Q: The target is a PAS domain-containing protein from Oceanospirillaceae: MTQFEDFEALIGNANVGIHCVDKNGYIIYANAQELETLGYQRDEYIGHHVSEFEVEEGSLQQLMFLLNSMSTLENYPYKVKGKNGIKHIVFHSSIYQKEGEFVHTRCFGNEVDPAIFEVYQRLLAQ

The starting nanobody, numbered sequentially along its chain, is: QVQLVESGGGSVQAGGSLRLSCAASGNIRNIYNMGWFRQGPGKEREGVASIDVGNGRAYYTDSVKGRFTISQDNAKNTIYLQMNSLKPEDTAMYFCAGEVRDEDTGKPGFIYAYWGRGTQVTVSS

This is the structural model for those sequences.
Amino acid sequence: MTQFEDFEALIGNANVGIHCVDKNGYIIYANAQELETLGYQRDEYIGHHVSEFEVEEGSLQQLMFLLNSMSTLENYPYKVKGKNGIKHIVFHSSIYQKEGEFVHTRCFGNEVDPAIFEVYQRLLAQ
Amino acid sequence: QVQLVESGGGSVQAGGSLRLSCAASGNIRNIYNMGWFRQGPGKEREGVASIDVGNGRAYYTDSVKGRFTISQDNAKNTIYLQMNSLKPEDTAMYFCAGEVRDEDTGKPGFIYAYWGRGTQVTVSS
Repeated sequence: MTQFEDFEALIGNANVGIHCVDKNGYIIYANAQELETLGYQRDEYIGHHVSEFEVEEGSLQQLMFLLNSMSTLENYPYKVKGKNGIKHIVFHSSIYQKEGEFVHTRCFGNEVDPAIFEVYQRLLAQ
Repeated sequence: QVQLVESGGGSVQAGGSLRLSCAASGNIRNIYNMGWFRQGPGKEREGVASIDVGNGRAYYTDSVKGRFTISQDNAKNTIYLQMNSLKPEDTAMYFCAGEVRDEDTGKPGFIYAYWGRGTQVTVSS
């Protein structure tokens, strides 16, 4: 069996932004790519409530509704307030549960060109 | 403690209409968002509609847009789901759910913390 790096290093060095949000809306984990994409220091992002990063009013409510409605979200376009401006993210999200109880989200996403972001928005609206 | 009680379920022919009600009681001060979810036979639970009780902003899943309307009566602490043009595929147990703000921080939660027991809707062809 080929040995690979431990999971913390693997996830921490991924070229995709990864973050987790707990049931109270607080970000409890973010990898280096997530922080770099958004432009935040760890203390400016981890431990903060996701509402601090909402761009369009109501977008977080909609995201939360959809996550509670579906097993997973795929190719979901979401604008995030980055340190130096709005970031256009397309992400995949699922919910980690333990014994049927919500523990946290698993969110994987990358920034995309605004024109590509608009394509994802139109596909979501269909 | 919040208690949510659904009513208005029943049987109806395809193309018909029903109106569901969900009355909220107890410590409802911090409820800021309410919604309807449903679970059909052998299916996973899915969202139907939600409403921000402060500003009335509503969202609908695609399968019900144009047919269902969520609304509220804040004087009665009640939300409604008007269901028109019902299809057999709408047959499900319908649950009311509520999301609350944290009492200490005022921040919204990321889950629907309170759930009713559900009301059955059956649509026959």

A: All structures and outcomes here are model predictions, so experiments might show something different.

Q: What does R57S, in the binder's CDR2, do?

A: The modelled interface deteriorates. Arginine forms a salt bridge with target E57, whereas the short, neutral serine finds no lasting partner. Losing that charge pair is the likely cost, and the starting design remains the running best.

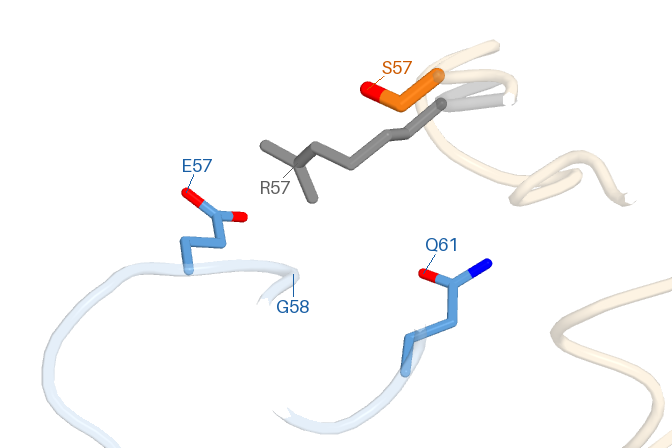
R57S near target E57, G58 and Q61, with the old side chain gray, the new one orange and target residues blue. Here and below, any dashes link polar atoms that lie close in one sampled model; the description keeps to bonds found in a majority of the models.

Q: And P108Y, in CDR3?

A: This improves the modelled interface and becomes the running best. Proline rests against target H49. Tyrosine keeps the backbone hydrogen bond to H49 but lies against target L60, Q61 and M64, while binder D52 gains a hydrogen bond to Q61. Covering that partly hydrophobic patch probably outweighs the contacts lost elsewhere.

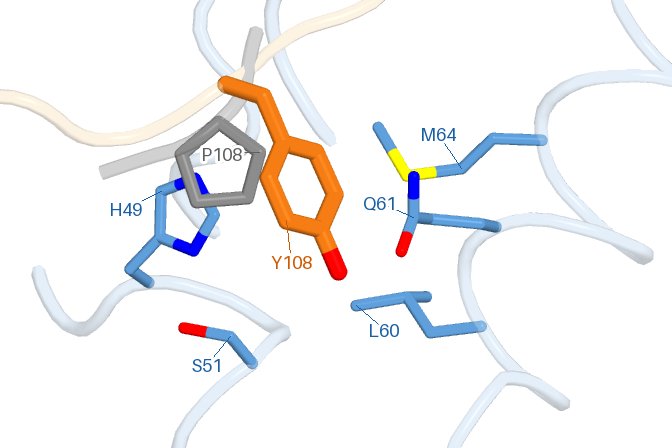
P108Y with target H49, L60, Q61 and M64.

Q: What about Y108N together with G109F, next to it in the loop?

A: The modelled interface deteriorates sharply. Asparagine retains the backbone bond to target H49 but gives up the tyrosine's packing. Glycine only grazes target K23, N24, G25 and M64, and the phenylalanine replacing it settles against N24. This variant alone cannot apportion the loss.

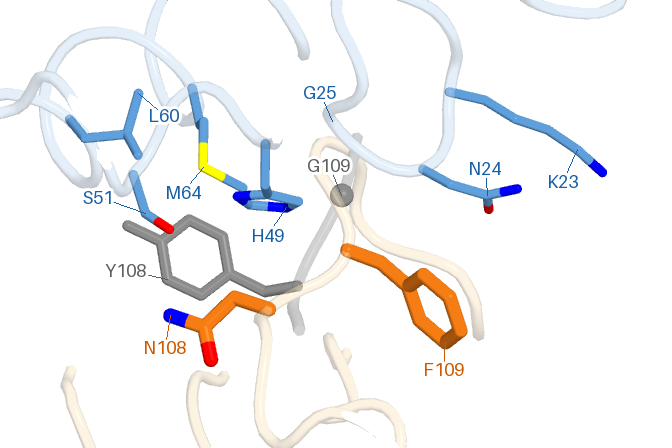
Y108N and G109F among target N24, H49, L60 and M64.

Q: How does the binder fare with T105I and F110L, both in CDR3?

A: There is a large deterioration in the modelled interface. Binder F110 nestles among target V21, K23, M64, F102 and T105. Leucine keeps most of these and adds target G25, but no longer reaches the target's T105. At binder position 105, isoleucine loses a faint contact with target Y26. Leucine may fill the site less well than a ring, though either change could be responsible.

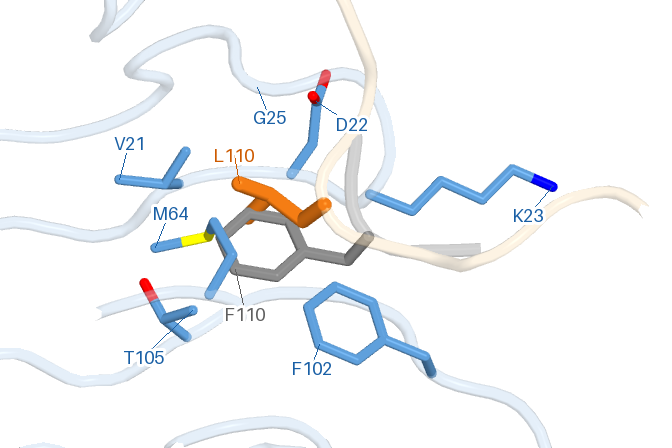
F110L among target V21, K23, M64, F102 and T105.

Q: Suppose the CDR3 changes are T105L and G109F?

A: The modelled interface deteriorates greatly, and the binder cannot be placed on the target with confidence. The original threonine and glycine make only glancing contacts, and there are no reliable new ones to explain the result.

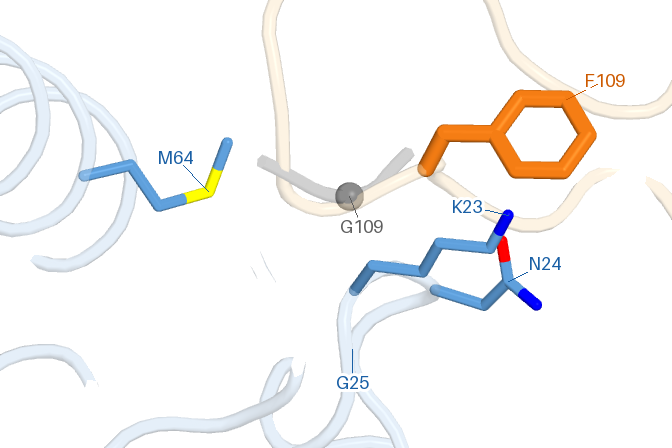
G109F beside target K23, N24, G25 and M64.

Q: What does Y108N do by itself?

A: It makes the modelled interface deteriorate, though less than it does with G109F. The backbone bond to target H49 survives, but packing against target L60, Q61 and M64 goes, as does binder D52's bond to Q61. A small polar amide seems a poor substitute for the ring.

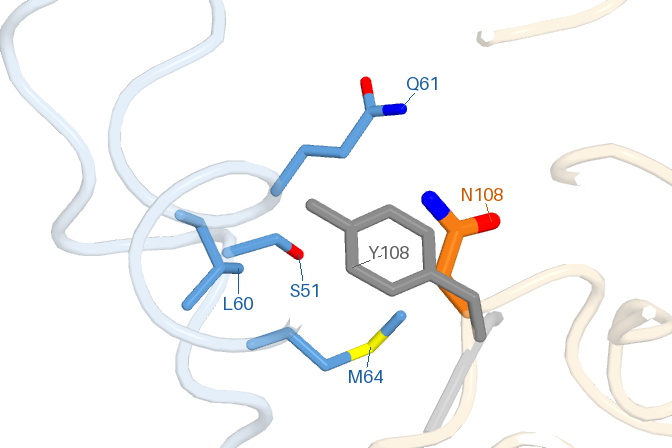
Y108N with target S51, L60, Q61 and M64.

Q: And G109F by itself?

A: That is enough for the modelled interface to deteriorate sharply. Phenylalanine gains contact with target N24, while binder Y108 stops packing against target Q61. The contacts hardly explain so large a loss. Perhaps the loop needs glycine's small size or backbone freedom to seat the residues on either side.

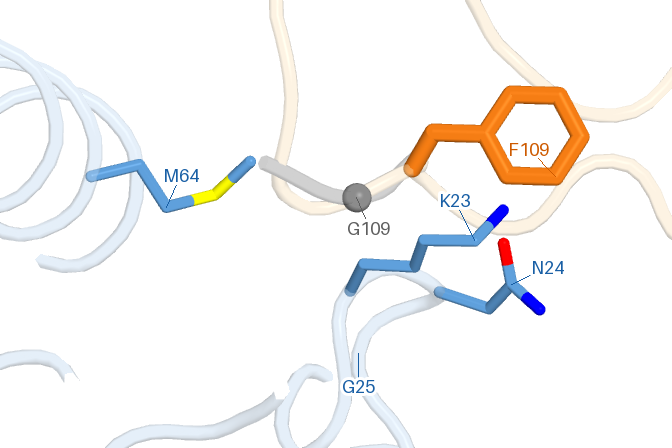
G109F near target K23, N24, G25 and M64.

Q: What happens with F110G in CDR3?

A: The modelled interface deteriorates severely, leaving no dependable pose. Phenylalanine supplies both a ring among the target's hydrophobic side chains and backbone hydrogen bonds to target K23 and N68. Glycine could in principle make those bonds, so the missing ring, or a looser loop, is the probable cause.

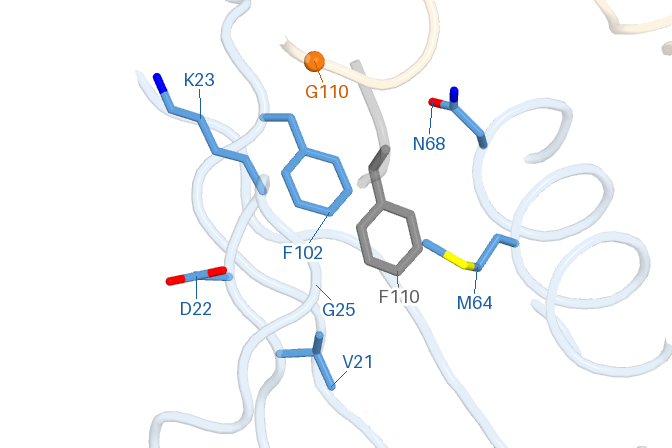
F110G laid onto the earlier design's pose, with target V21, K23, M64, N68 and F102.

Q: How about E99Q, near the start of CDR3?

A: The modelled interface improves, and E99Q joins P108Y in the running best. Glutamate has no consistent contact at this stage, and glutamine only brushes target M64 and N68. Elsewhere, binder Y108 gains a hydrogen bond to target Q61 as binder N33 loses one. Removing an unpaired negative charge near the interface may be what helps.

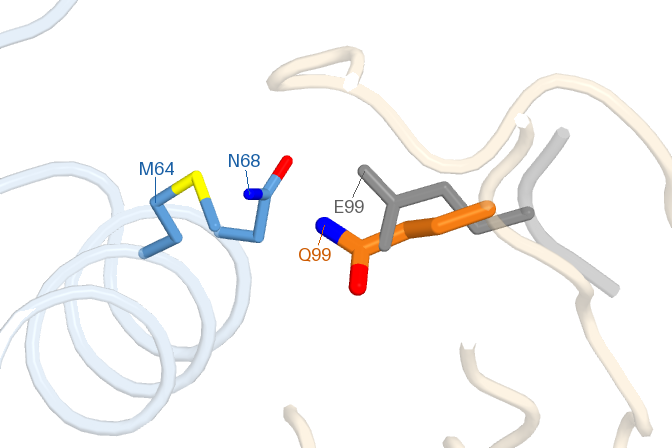
E99Q beside target M64 and N68.

Q: What comes of pairing K107T with F110M in the same loop?

A: A marked deterioration of the modelled interface. Threonine leans on target H49 as lysine does. Methionine preserves the backbone bonds at 110 and picks up target V21 and G25, but loses target L67, F102 and T105. A flexible chain may not replace a broad ring, although the two changes are not separated here.

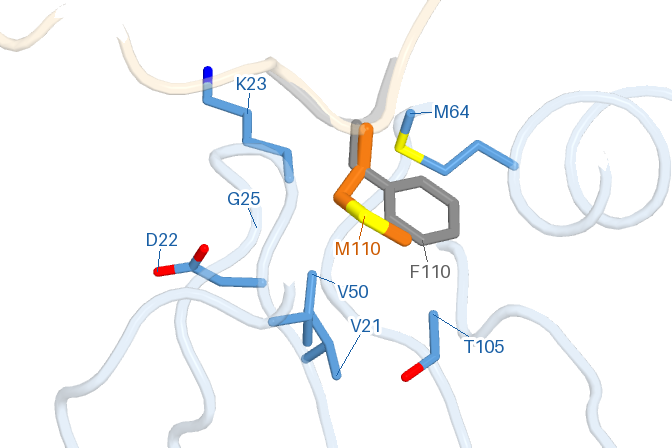
F110M among target V21, K23, G25, M64 and T105.

Q: And N30S in CDR1, with Y108P restoring the proline in CDR3?

A: Together they improve the modelled interface, and both pass into the running best. Neither residue at 30 holds a contact with the target. Proline trades the tyrosine's contacts with target Q61 and M64 for packing against target H49. Binder Q99 now hydrogen-bonds to Q61, and binder I111 gains a backbone bond to target K23. Proline may suit the loop better once Q99 is present, but neither change can be credited alone.

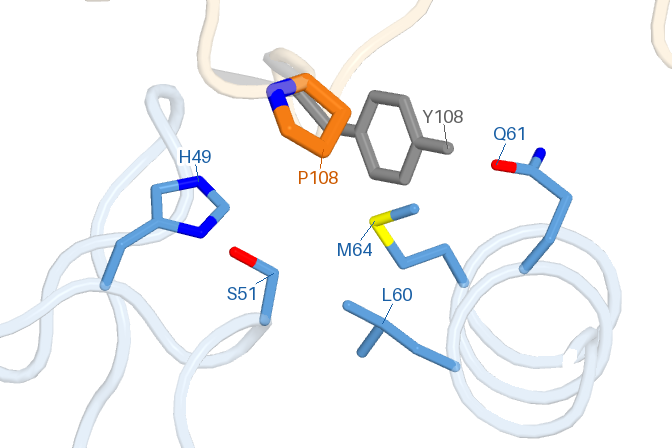
Y108P with target H49, L60, Q61 and M64.

Q: What is the effect of Y112F, further along CDR3?

A: The modelled interface deteriorates steeply. Tyrosine lies against target N68, and phenylalanine keeps that contact while adding target F65. Binder Y59 and T61, however, both lose their packing on F65. The hydroxyl seems to matter, though no direct bond accounts for it.

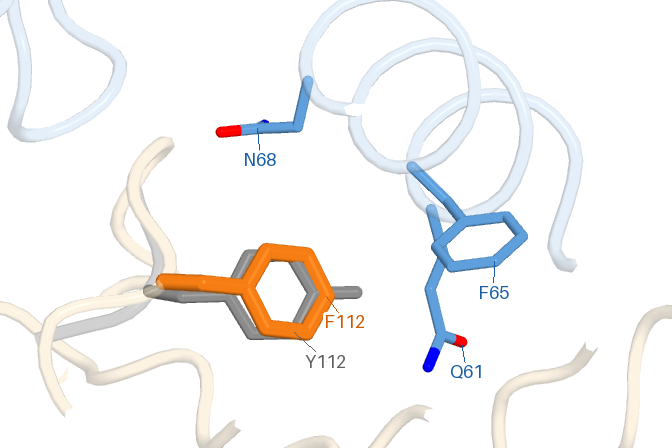
Y112F near target Q61, F65 and N68.

Q: What if the binder takes Y59H in CDR2 and T105I in CDR3?

A: With this pair the modelled interface deteriorates. Histidine touches target Q61, Q62 and F65, just as tyrosine does. Binder T105 hydrogen-bonds to target Y26 in the running best, and isoleucine, lacking a hydroxyl, merely skims it. That lost bond is a plausible cause, but the smaller ring at 59 could contribute.

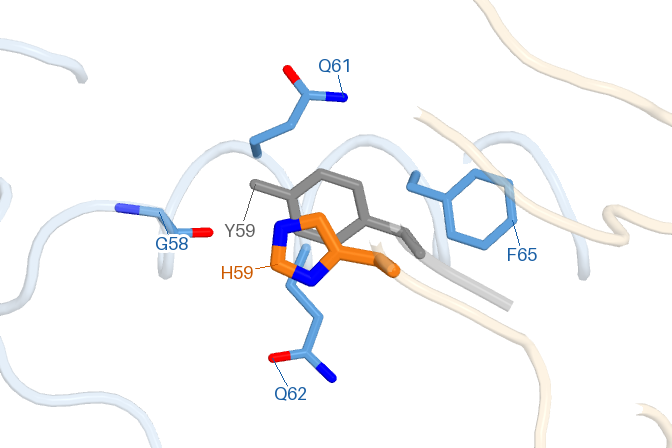
Y59H beside target G58, Q61, Q62 and F65.

Q: And T105V with P108A, both in CDR3?

A: The deterioration in the modelled interface is large. Valine is shaped like threonine but replaces the hydrogen bond to target Y26 with simple packing. Alanine keeps the backbone bond to target H49 without proline's packing or rigidity. Either loss, or both, could be at work.

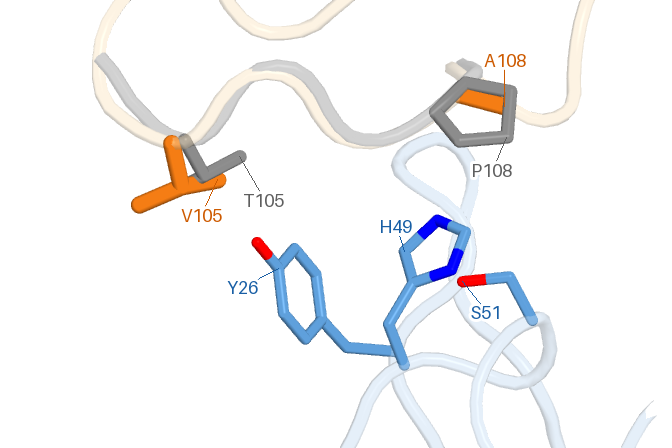
P108A and T105V with target Y26, H49 and S51.

Q: Where does I111Q, also in CDR3, lead?

A: The modelled interface deteriorates. Both residues pack against target K23 and bond to its backbone, but only isoleucine also meets target F102. That aromatic ring presumably prefers a branched hydrophobic neighbour to an amide.

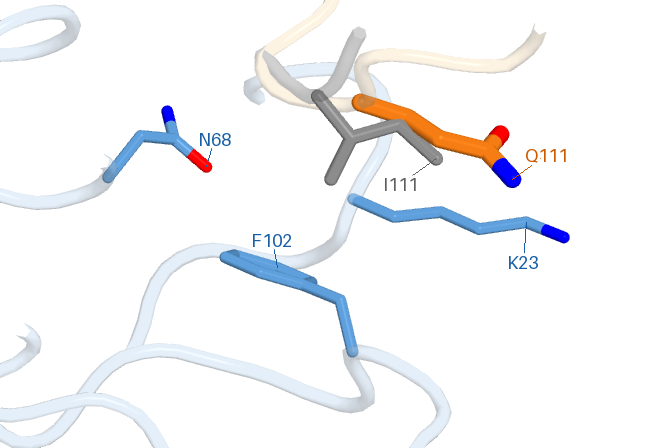
I111Q near target K23, N68 and F102.

Q: What about N33T in CDR1?

A: Here too the modelled interface deteriorates. Asparagine sits against target Q61, which threonine scarcely reaches. Q61 gains hydrogen bonds to binder S50 and R57 but loses the one to binder Q99, and binder T105 loses its bond to target Y26. The reshuffle appears to cost more than it returns.

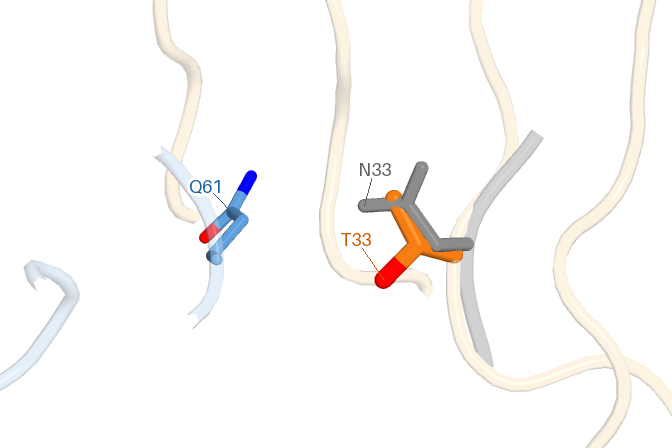
N33T beside target Q61.

Q: How does S50N, in CDR2, compare?

A: The modelled interface is essentially unchanged, so the running best keeps serine. Both residues touch target F65. Asparagine adds a hydrogen bond to target Q61 while binder Q99 loses its own, which looks like an even exchange.

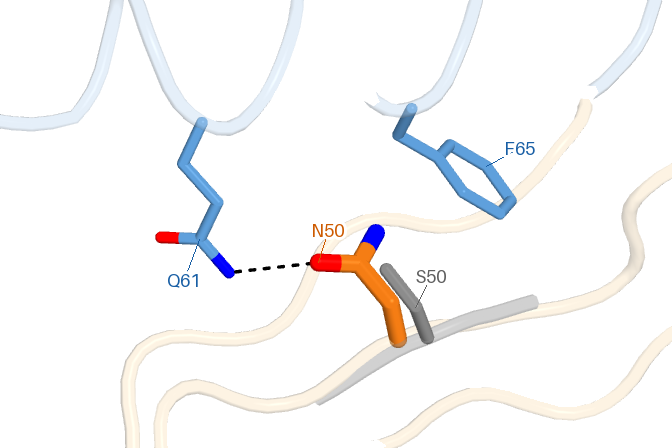
S50N with target Q61 and F65.

Q: And F110Q in CDR3?

A: The modelled interface deteriorates with glutamine. It retains the backbone bonds and packing against target K23, M64 and F102, but loses target V21, L67 and T105. A polar side chain probably suits this largely hydrophobic site less well. The loss is milder than in the leucine and methionine variants, but those carry second changes and start from different designs.

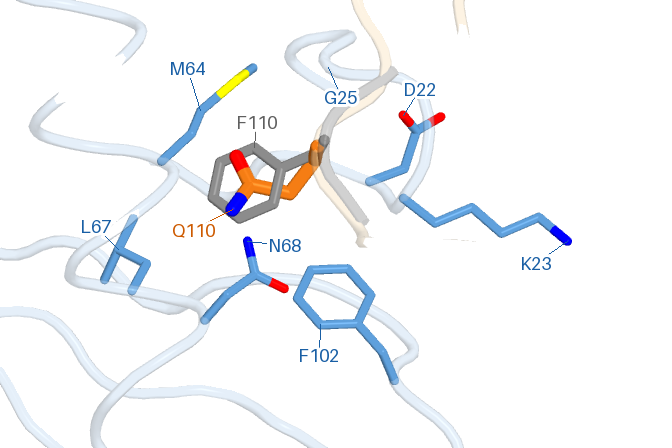
F110Q among target K23, M64, L67, N68 and F102.

Q: Which design is best overall?

A: The one carrying N30S and E99Q, with the original proline back at 108. Its modelled interface improves greatly on the start and is predicted with confidence. Its sequence is: QVQLVESGGGSVQAGGSLRLSCAASGNIRSIYNMGWFRQGPGKEREGVASIDVGNGRAYYTDSVKGRFTISQDNAKNTIYLQMNSLKPEDTAMYFCAGQVRDEDTGKPGFIYAYWGRGTQVTVSS

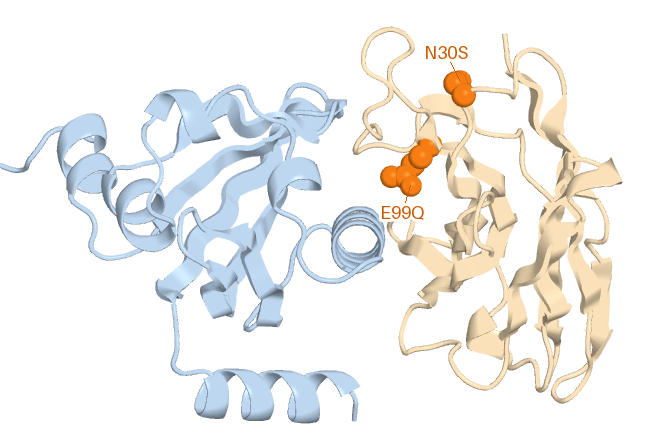
The whole final complex, with the target pale blue, the binder pale orange and side chains that differ from the start as orange spheres.

Q: What does this target want from a binder?

A: The predictions favor an interface built around CDR3. Binder F110 sets an aromatic ring among target V21, K23, M64, L67, F102 and T105, with hydrophobic I111 beside it and backbone bonds tying the loop to target K23, H49 and N68. They also favor glycine at binder 109, tyrosine at 112 and neutral glutamine over glutamate at 99. Position 108 does best with a side chain that packs, tyrosine or proline depending on context. Threonine at binder 105 offers a bond to target Y26, though the evidence there comes only from paired changes.

Outside CDR3, binder N33, S50 and Y59 and framework residues F37, G47 and T61 meet the target helix spanning Q61 to S69. The predictions prefer asparagine to threonine at binder 33 and arginine to serine at 57, and accept serine or asparagine at 50. They argue against bulk at 109, a non-aromatic residue at 110, a polar one at 111 and removing the hydroxyl at 112.